The target is a bacterial AraC-type helix-turn-helix protein, or possibly one domain of it.

Target sequence: MSASSFHKHFRAVTSLSPLQFQKQLRLIEARRLMLAAGNTASSAAFAVGYESVPQFTREYRRMFGLPPARDMEAAKEKVRAAA

Starting nanobody, numbered sequentially like the target: QVQLVESGGGLVQPGGSLRLSCAASGSIFLVWRKGWYRQAPGKQRELVAHIYSTGYIKYADSVKGRFTISRDNAKNTVYLQMNSLKPEDTAVYYCNEQSLVGDGSGSDDDTGYNSWGQGTQVTVSS

Predicted starting complex, target first:
């Protein structure tokens, strides 16, 4: 299987290239660290392999709709409202 | 490839209500944002509502308080409840799904996965 054929097949299944998929997994893990382990945005960004917190913040906002700090505030509000 | 099928459009009187549905078929791992757009004759397509994978929701100012976006992840379906409809809401309504992961260089909303439905007509007239 050629590299081009693999990428086409991977995209057909996931709708993403392998590199795009990996970036999404990093952002999902960073969010989990902030929600579950209490990481700051910068410590979560570093933990998942970002070298630039501003870049992490931009990509995070694109995927989740809010920057990391606002997303954590919104998650806290959902917990309070359900309680 | 993912196919999006809208339903629920129709003709309704001012003040009435409609509920649009958008069912997705196909394999989708990481759809970040689902939404509704609309296009009236002679106008550009405009955002109505977005819902993100986190549950964050954004509405166009013109529909806030009247429209509600929601989803059922088990059915891969997103809904738009439209209340207090006005003639200005007359348009073709399109469902959209996006993954906003760029090609590594920019923050272009059209990068990566971007899928549109065929559209459903909503007509509000007395």
């Amino acid at each position: 299987m050629s590299a081009s054929s693999f990428h086409k097949h991977f995209r057909a299944v996931t709708s993403l290239s392998p590199l795009q998929f990996q970036k999404q997994l990093r952002l999902i893990e960073a969010r989990r660290l902030m929600l579950a382990a209490g990481n700051t945005a910068s410590s979560a960004a570093f933990a998942v392999g970002y070298e630039s917190v501003p870049q992490f913040t931009r990509e995070y906002r694109r995927m989740f709709g809010l920057p990391p700090a606002r997303d954590m505030e919104a998650a806290k509000e959902k917990v309070r409202a359900a309680a | 490839q993912v196919q999006l099928v809208e339903s629920g459009g129709g003709l309704v009187q001012p003040g009435g209500s409609l509920r649009l549905s958008c069912a997705a078929s196909g394999s989708i791992f990481l759809v970040w944002r689902k939404g509704w757009y609309r296009q009236a004759p002679g106008k550009q397509r405009e955002l109505v509502a977005h819902i993100y994978s986190t549950g964050y929701i954004k509405y166009a100012d013109s529909v806030k308080g009247r429209f509600t976006i929601s989803r059922d992840n088990a059915k891969n379906t997103v809904y738009l409840q439209m209340n207090s409809l006005k003639p200005e809401d007359t348009a073709v309504y399109y469902c959209n799904e996006q993954s906003l992961v760029g090609d590594g260089s920019g923050s272009d909303d059209d990068t990566g996965y971007n899928s549109w439905g065929q559209g459903t007509q909503v007509t509000v007239s007395s």

All structures and binding outcomes described here are computed, not measured.

The first mutant, p.Val101Glu in the nanobody's CDR3, ranks worse than the starting design. Val101 lies against target Lys23 and Gln24, with its backbone hydrogen-bonded to Gln20. Glutamate might seem a natural partner for that lysine, but the mutant cannot be placed reliably on the target. Perhaps a long, charged side chain suits the spot less well than a compact, nonpolar one. The starting design remains the current lead.

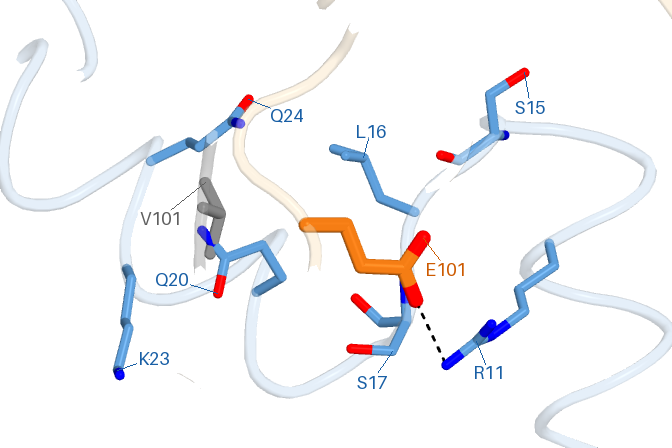
The p.Val101Glu edit near target Gln20, Lys23 and Gln24, with the old side chain in gray, the new one in orange and target residues in blue. Dashes in these pictures mark polar contacts in a single prediction; the text goes by what most predictions agree on, which may be fewer bonds.

Combining p.Leu30Arg in CDR1 with p.Tyr52Phe, p.Thr54Asp and p.Tyr56Leu in CDR2 is predicted to be harmful. In the current lead, Leu30 rests on target Phe21 and Gln24, while the two tyrosines cover target Phe64, Gly65 and Leu66. Binder Thr54 contacts target Arg31 and Phe64 and hydrogen-bonds to the Phe64 backbone and, through its own backbone, to Lys78. Two charges thus arrive at sites of close contact, though without a trustworthy model no single edit can be blamed.

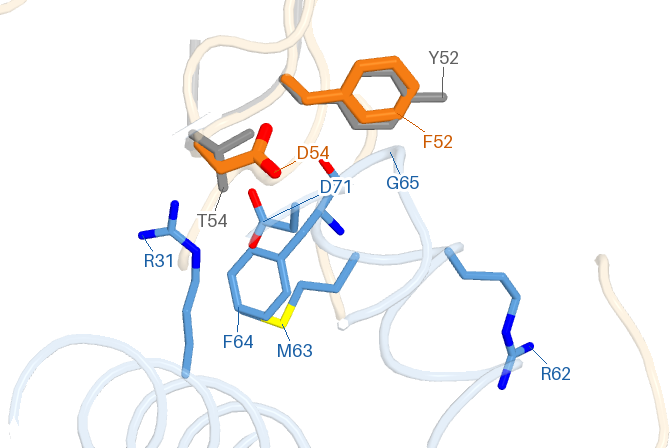
The p.Thr54Asp and p.Tyr52Phe edits, overlaid on the earlier pose, near target Arg31, Phe64 and Gly65.

With p.Tyr52Ser in CDR2 and p.Ser99Asp and p.Tyr113His in CDR3, the design ranks worse. Serine removes the ring that meets target Phe64 and Gly65, aspartate adds charge where Ser99 grazes target Leu16 and Gln24, and histidine shrinks the ring beside target Ser15. The new pose is uncertain, so lost cover over Phe64 is only one possible cause.

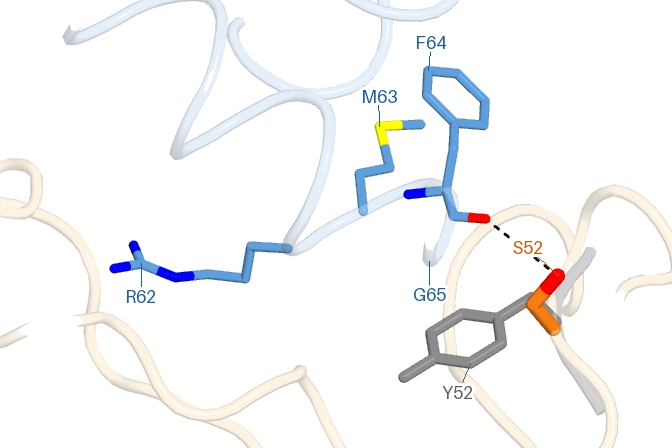
The p.Tyr52Ser edit beside target Met63, Phe64 and Gly65.

A mutant carrying p.Ser27Gly in CDR1 and p.Gly55Ser and p.Tyr56Trp in CDR2 also ranks worse. Binder Ser27 only brushes target Val13 and Ser15, as Gly55 does target Lys78, whereas Tyr56 lies against the target loop at Gly65 and Leu66. Altered loop flexibility or the bulkier indole could be responsible, but no dependable pose emerges to distinguish them.

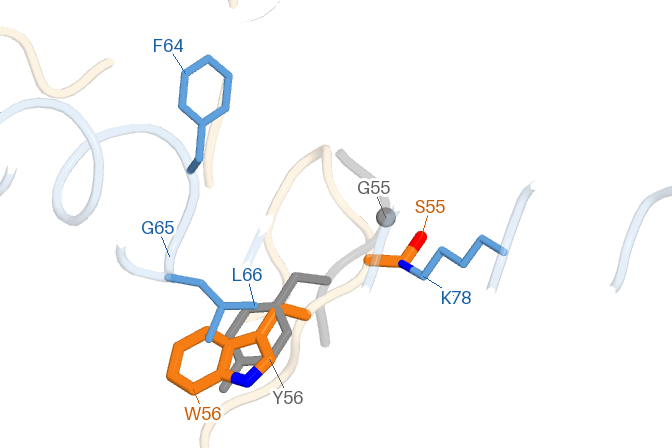
The p.Tyr56Trp and p.Gly55Ser edits near target Gly65, Leu66 and Lys78.

Together, p.Phe29Asn, p.Ser53Asp, p.Leu100Phe and p.Tyr113Met, spread over all three CDRs, are predicted to be harmless but bring no gain. The nanobody shifts. Where Leu100 met target Arg62, Phe100 reaches Gln24, Leu27, Glu59, Arg62 and Met63, with a backbone hydrogen bond to Gln24, and binder Trp32 picks up target Phe64. Against that, Asn29 trades target Thr14 and Phe21 for Ser15, and binder Val101 leaves Lys23 and Gln24. Met113 only skims the target, and Asp53 loses a faint contact with Phe64. Gains and losses may simply cancel, and the current lead stays.

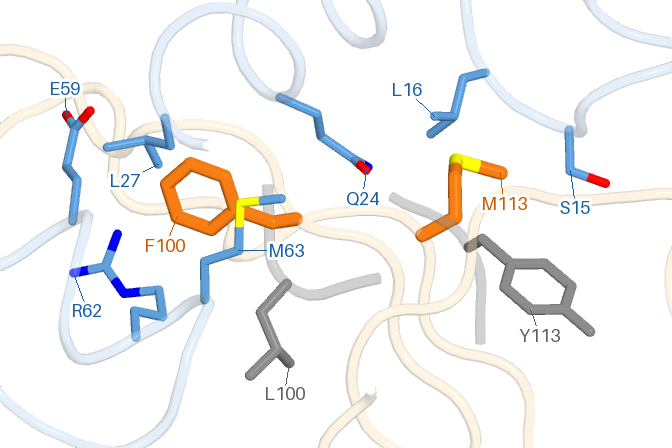
The p.Leu100Phe and p.Tyr113Met edits with target Ser15, Gln24, Leu27, Glu59, Arg62 and Met63.

On its own, p.Trp32His in CDR1 is predicted to be helpful, and this mutant becomes the current lead. Tryptophan hydrogen-bonds to target Gln24 and presses against both Gln24 and Met63. The smaller histidine keeps only the hydrogen bond. That suggests the polar link matters more here than the bulk of the ring, although the contacts do not explain an actual improvement.

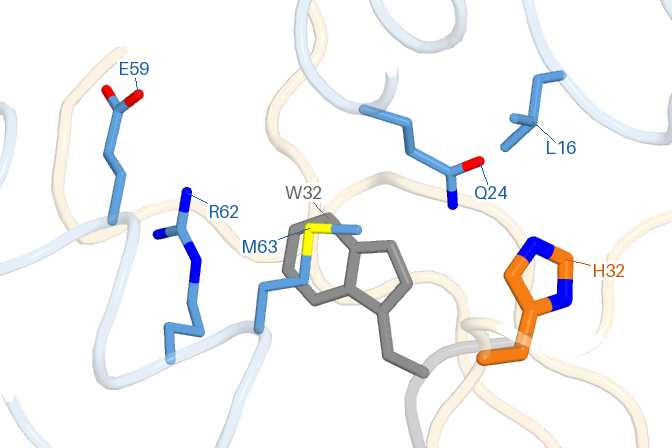
The p.Trp32His edit near target Gln24 and Met63.

Adding p.Tyr52Glu and p.Tyr56Phe in CDR2 and p.Asp108Asn and p.Tyr113Arg in CDR3 gives a mutant that ranks far worse. In the current lead, Tyr52 spans target Met63, Phe64 and Gly65, a largely nonpolar patch that probably offers a carboxylate little. The other edits remove the hydroxyl from the ring over target Leu66, neutralize an aspartate that grazes Arg62, and put a positive charge by Ser15. The model is too uncertain to separate their effects.

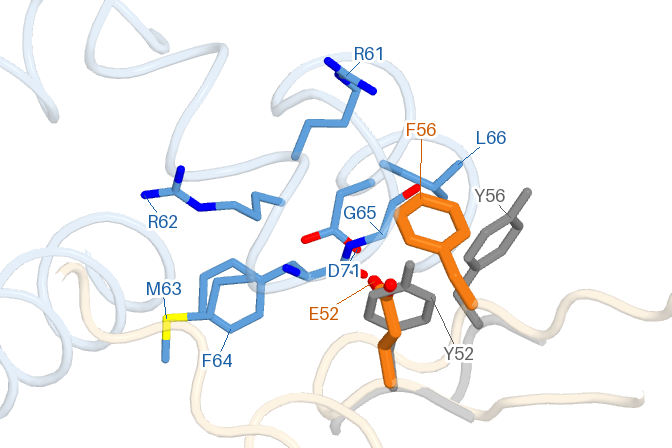
The p.Tyr52Glu and p.Tyr56Phe edits, overlaid on the earlier pose, along target Met63, Phe64, Gly65 and Leu66.

The set p.His32Ile, p.Gly55Gln, p.Val101Leu and p.Ser107Asp is predicted to be very harmful. Isoleucine has no side-chain group to replace the hydrogen bond from His32 to target Gln24, and leucine needs more room than Val101 against target Gln20 and Gln24. Gly55 sits at the rim near target Lys78, and Ser107 has no lasting contact. Disturbing two partners of Gln24 at once is a plausible cause, but there is no credible pose to confirm it.

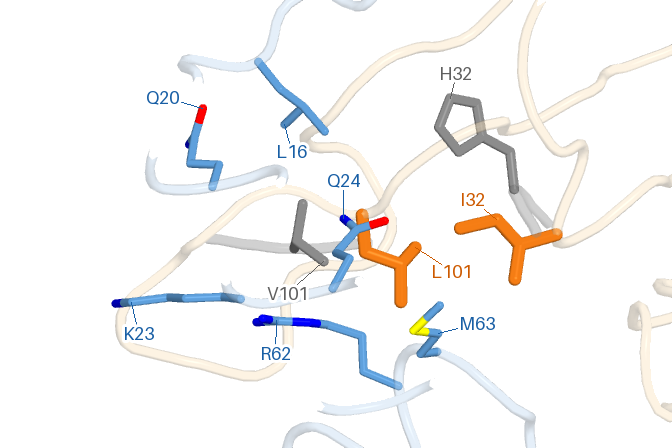
The p.Val101Leu and p.His32Ile edits around target Gln20, Lys23 and Gln24.

Next come p.Ile28Trp and p.Val31Arg in CDR1, p.Tyr56Ser in CDR2 and p.Gly102Asp in CDR3, which together rank far worse. Binder Ile28 touches target Thr14, and binder Val31 nestles among target Gln24, Ile28 and Met63, where a long, charged arginine may be hard to fit. Ser56 gives up the ring over target Gly65 and Leu66. Asp102 could in principle pair with nearby target Lys23 or Arg62, but the complex is not modelled with any confidence.

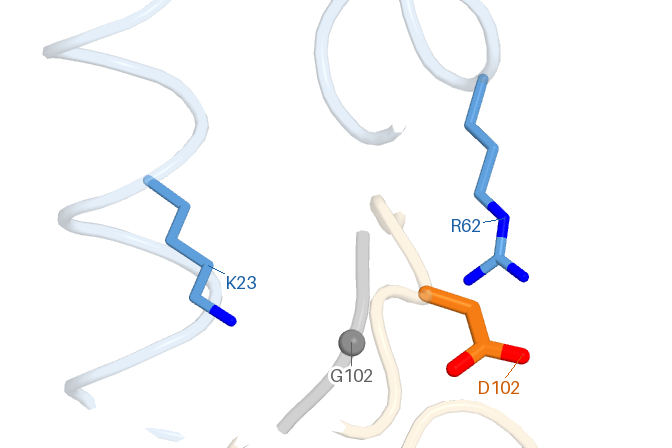
The p.Gly102Asp edit near target Lys23 and Arg62.

The mutant with p.His32Trp, p.Ile57Thr and p.Leu100Met ranks far better and takes over as the current lead. The restored tryptophan keeps the hydrogen bond to target Gln24 but now leans on Ser15 and Leu16. Met100 contacts target Arg62, where leucine had also reached Met63, and CDR2 position 57 stays off the target. Binder Val31 gains target Phe64 and Val101 recovers its backbone bond to Gln20, while Thr54 loses target Arg31.

This design differs from the start only by Thr57 and Met100, so the better residue at position 32 seems to depend on its surroundings. A flexible methionine may let neighboring residues settle, but neither new edit is tested alone.

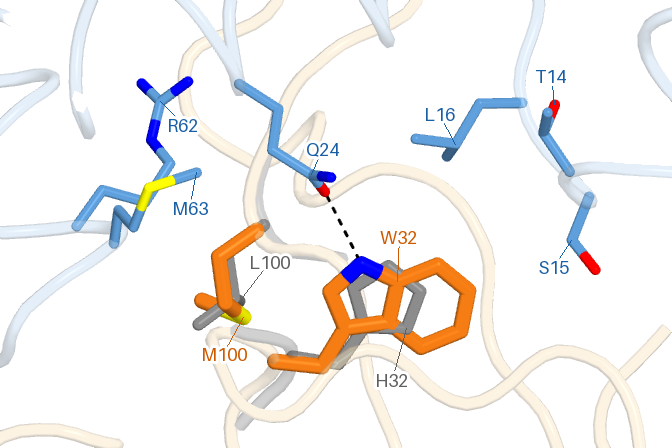
The p.His32Trp and p.Leu100Met edits with target Ser15, Leu16, Gln24, Arg62 and Met63.

Introducing p.Tyr52Gln, p.Val101Leu and p.Asp103Tyr is predicted to do serious harm. Glutamine removes the CDR2 ring from target Met63, Phe64 and Gly65. In CDR3, Val101 now fits among target Leu16, Gln20, Lys23 and Gln24, and Asp103 adjoins Gln20, so both replacements add bulk near the same helix. No convincing pose results. Every mutant that replaces Tyr52 or Val101 has ranked lower, though only p.Val101Glu was tried in isolation.

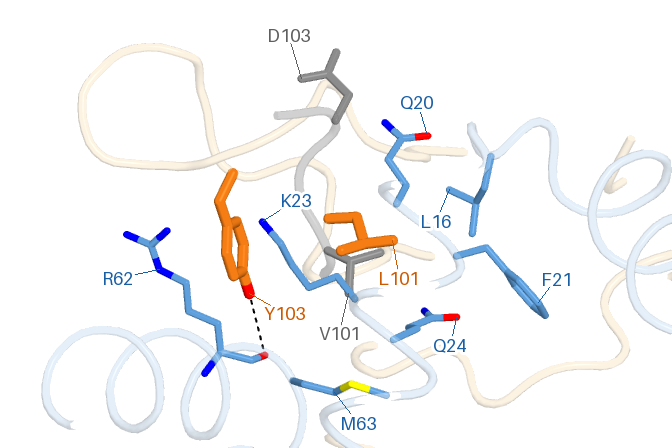
The p.Val101Leu and p.Asp103Tyr edits near target Leu16, Gln20, Lys23 and Gln24.

The single CDR3 edit p.Asp108Ser leaves the ranking about the same and is not adopted. Neither side chain makes a persistent target contact, so this charge appears dispensable.

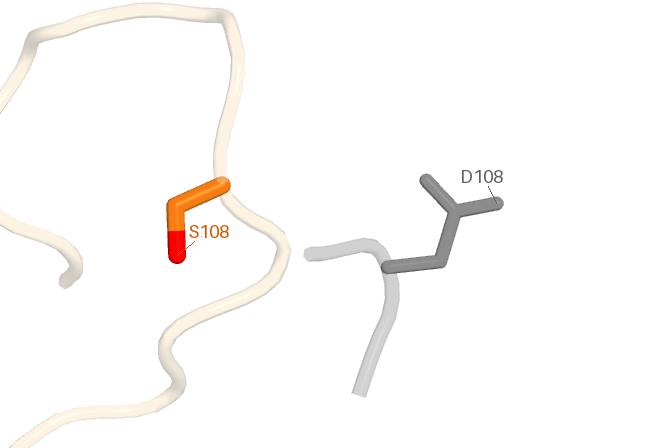
The p.Asp108Ser edit, with the old binder overlaid on the new pose and no target residue close enough to draw.

In CDR2, p.Lys58Thr is predicted to be harmless. Binder Lys58 sits near the like charge of target Arg61, while threonine makes no stable contact. Removing that apparent repulsion brings no benefit, perhaps because water already screens it, and the current lead keeps its lysine.

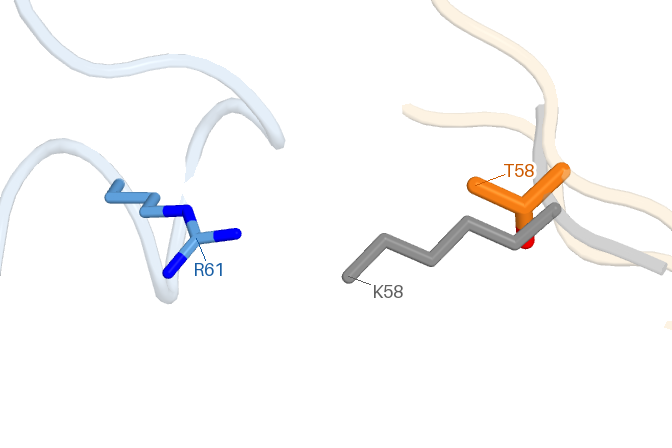
The p.Lys58Thr edit near target Arg61.

With p.Phe29Leu alone, the nanobody ranks far worse. In CDR1, Phe29 lies against target Thr14 and Phe21, and leucine holds neither. The pose shifts: binder Ser27 loses its hydrogen bond to the target Val13 backbone, and Val31 leaves target Gln24 and Ile28. New contacts from Trp32 to Gln24 and Met63, and from the Gly102 backbone to Arg62, evidently do not compensate. The ring probably anchors this pose. Asparagine was tolerated here earlier, but in a different pose with three accompanying edits.

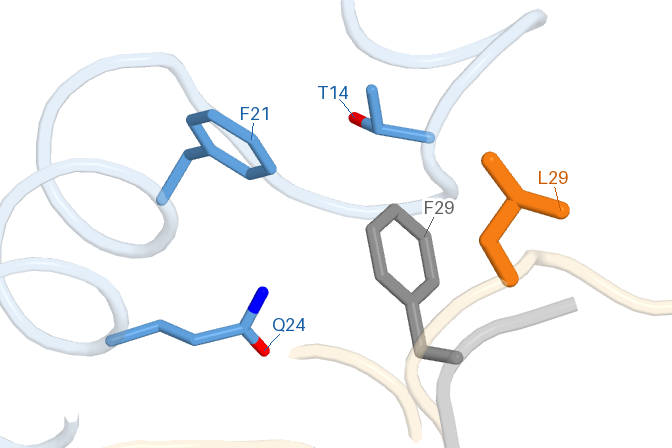
The p.Phe29Leu edit beside target Thr14, Phe21 and Gln24.

Another CDR1 edit, p.Val31Ser, is predicted to be very harmful. Valine fills a mostly hydrophobic niche formed by target Gln24, Ile28, Met63 and Phe64, and the small, polar serine loses all of these. The nanobody shifts, with Trp32 moving from target Leu16 toward Gln24 and Met63 and the Ser99 backbone bonding to Gln24. Binder Ser27 and Val101 lose contacts with Val13 and Gln20, respectively. This small side chain seems to help seat the whole interface.

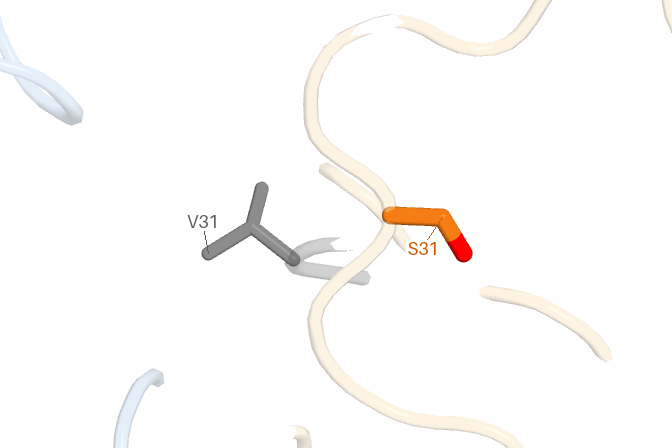
The p.Val31Ser edit, with the old binder overlaid on the new pose and no target residue close enough to draw.

The CDR3 mutant p.Met100Tyr ranks far worse too. Tyrosine still meets target Arg62, but hydrogen bonds disappear elsewhere: binder Ser27 to Val13, Trp32 to Gln24 and Val101 to Gln20. A new salt bridge from Asp103 to target Arg58, and added CDR1 contacts with Thr14 and Leu16, do not offset this. A rigid ring may be awkward in this arrangement, since phenylalanine was accommodated here only in a shifted pose alongside other edits.

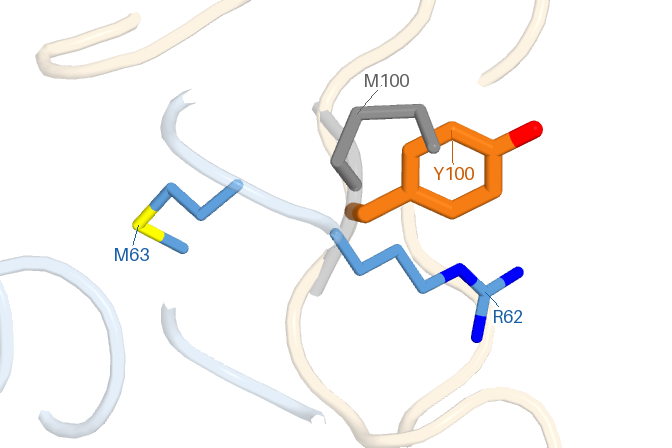
The p.Met100Tyr edit next to target Arg62 and Met63.

Back in CDR1, p.Val31Thr is predicted to be harmful, though less so than serine. Threonine has valine's branched shape, with a hydroxyl replacing one methyl. It keeps target Ile28 and Met63 but loses Gln24 and Phe64. The order of valine, threonine and serine suggests that both shape and nonpolar character count in this niche.

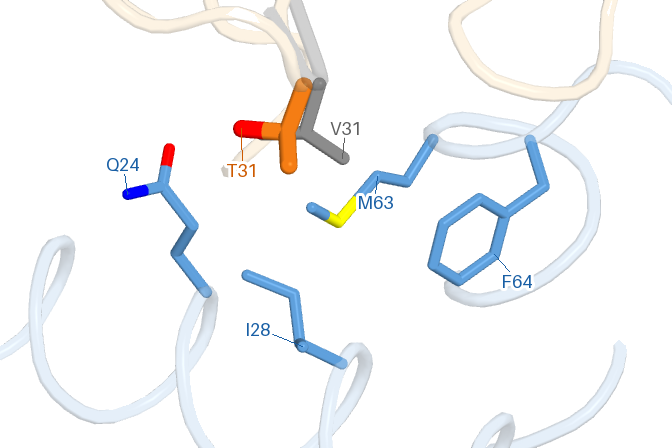
The p.Val31Thr edit among target Gln24, Ile28, Met63 and Phe64.

A mutant with p.Asp103Glu, p.Ser107Pro, p.Asp108Ser and p.Tyr113His, all in CDR3, ranks better and becomes the current lead. His113 retains tyrosine's contact with target Ser15 and adds a backbone-to-backbone hydrogen bond to it. Glu103 only skims target Leu19, Gln20 and Lys23, where aspartate sat against Gln20. Pro107 and Ser108 stay off the target, although proline may stiffen the loop. Binder Ile28 gains target Thr14, while Val31 loses Phe64 and the hydrogen bonds from Ser27 and Val101 lapse. No one edit can take the credit: Ser108 alone was neutral, and His113 also appeared in a poorer combination.

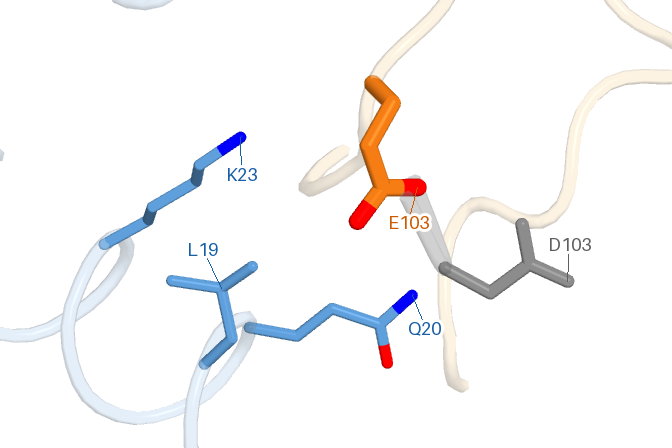
The p.Asp103Glu edit, with the old binder overlaid on the new pose, near target Leu19, Gln20 and Lys23.

This is the best design overall, ranking far better than the start, with a confidently predicted interface. It carries p.Ile57Thr, p.Leu100Met, p.Asp103Glu, p.Ser107Pro, p.Asp108Ser and p.Tyr113His.

Final sequence: QVQLVESGGGLVQPGGSLRLSCAASGSIFLVWRKGWYRQAPGKQRELVAHIYSTGYTKYADSVKGRFTISRDNAKNTVYLQMNSLKPEDTAVYYCNEQSMVGEGSGPSDDTGHNSWGQGTQVTVSS

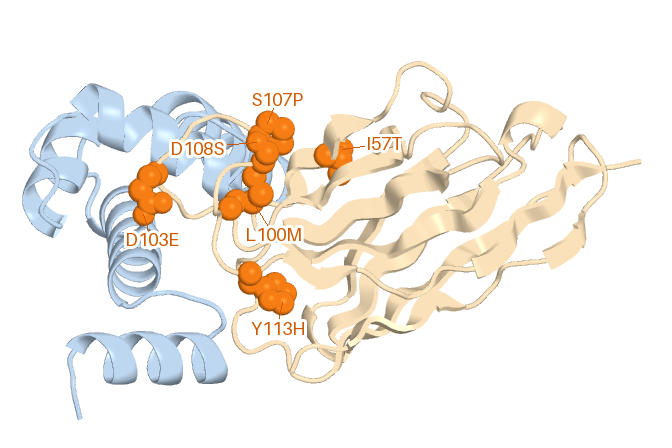
The whole final complex, with the target in pale blue, the binder in pale orange and side chains that differ from the start as orange spheres.

For this target, the predictions favor an aromatic ring at binder position 29 against target Phe21, a small, branched, nonpolar valine at 31 against target Ile28 and Met63, and tryptophan or histidine at 32 to hydrogen-bond with Gln24. In CDR2 they favor keeping Tyr52, Thr54 and Tyr56 along target Met63 to Leu66, although that evidence comes only from combined edits.

In CDR3, the preferred model has a flexible methionine at 100 beside target Arg62, a compact valine at 101 among Leu16, Gln20 and Gln24, and histidine at 113 by Ser15. The backbones of binder Gly102, Gly104 and Gly106 hydrogen-bond to target Lys23 or Arg62, and Asp110 forms a salt bridge with Arg11 and hydrogen bonds with Gln20, though these contacts are not tested individually. The predictions argue against leucine at 29, polar side chains at 31, tyrosine at 100 and glutamate at 101, and they show little effect from removing the peripheral charges at 58 and 108.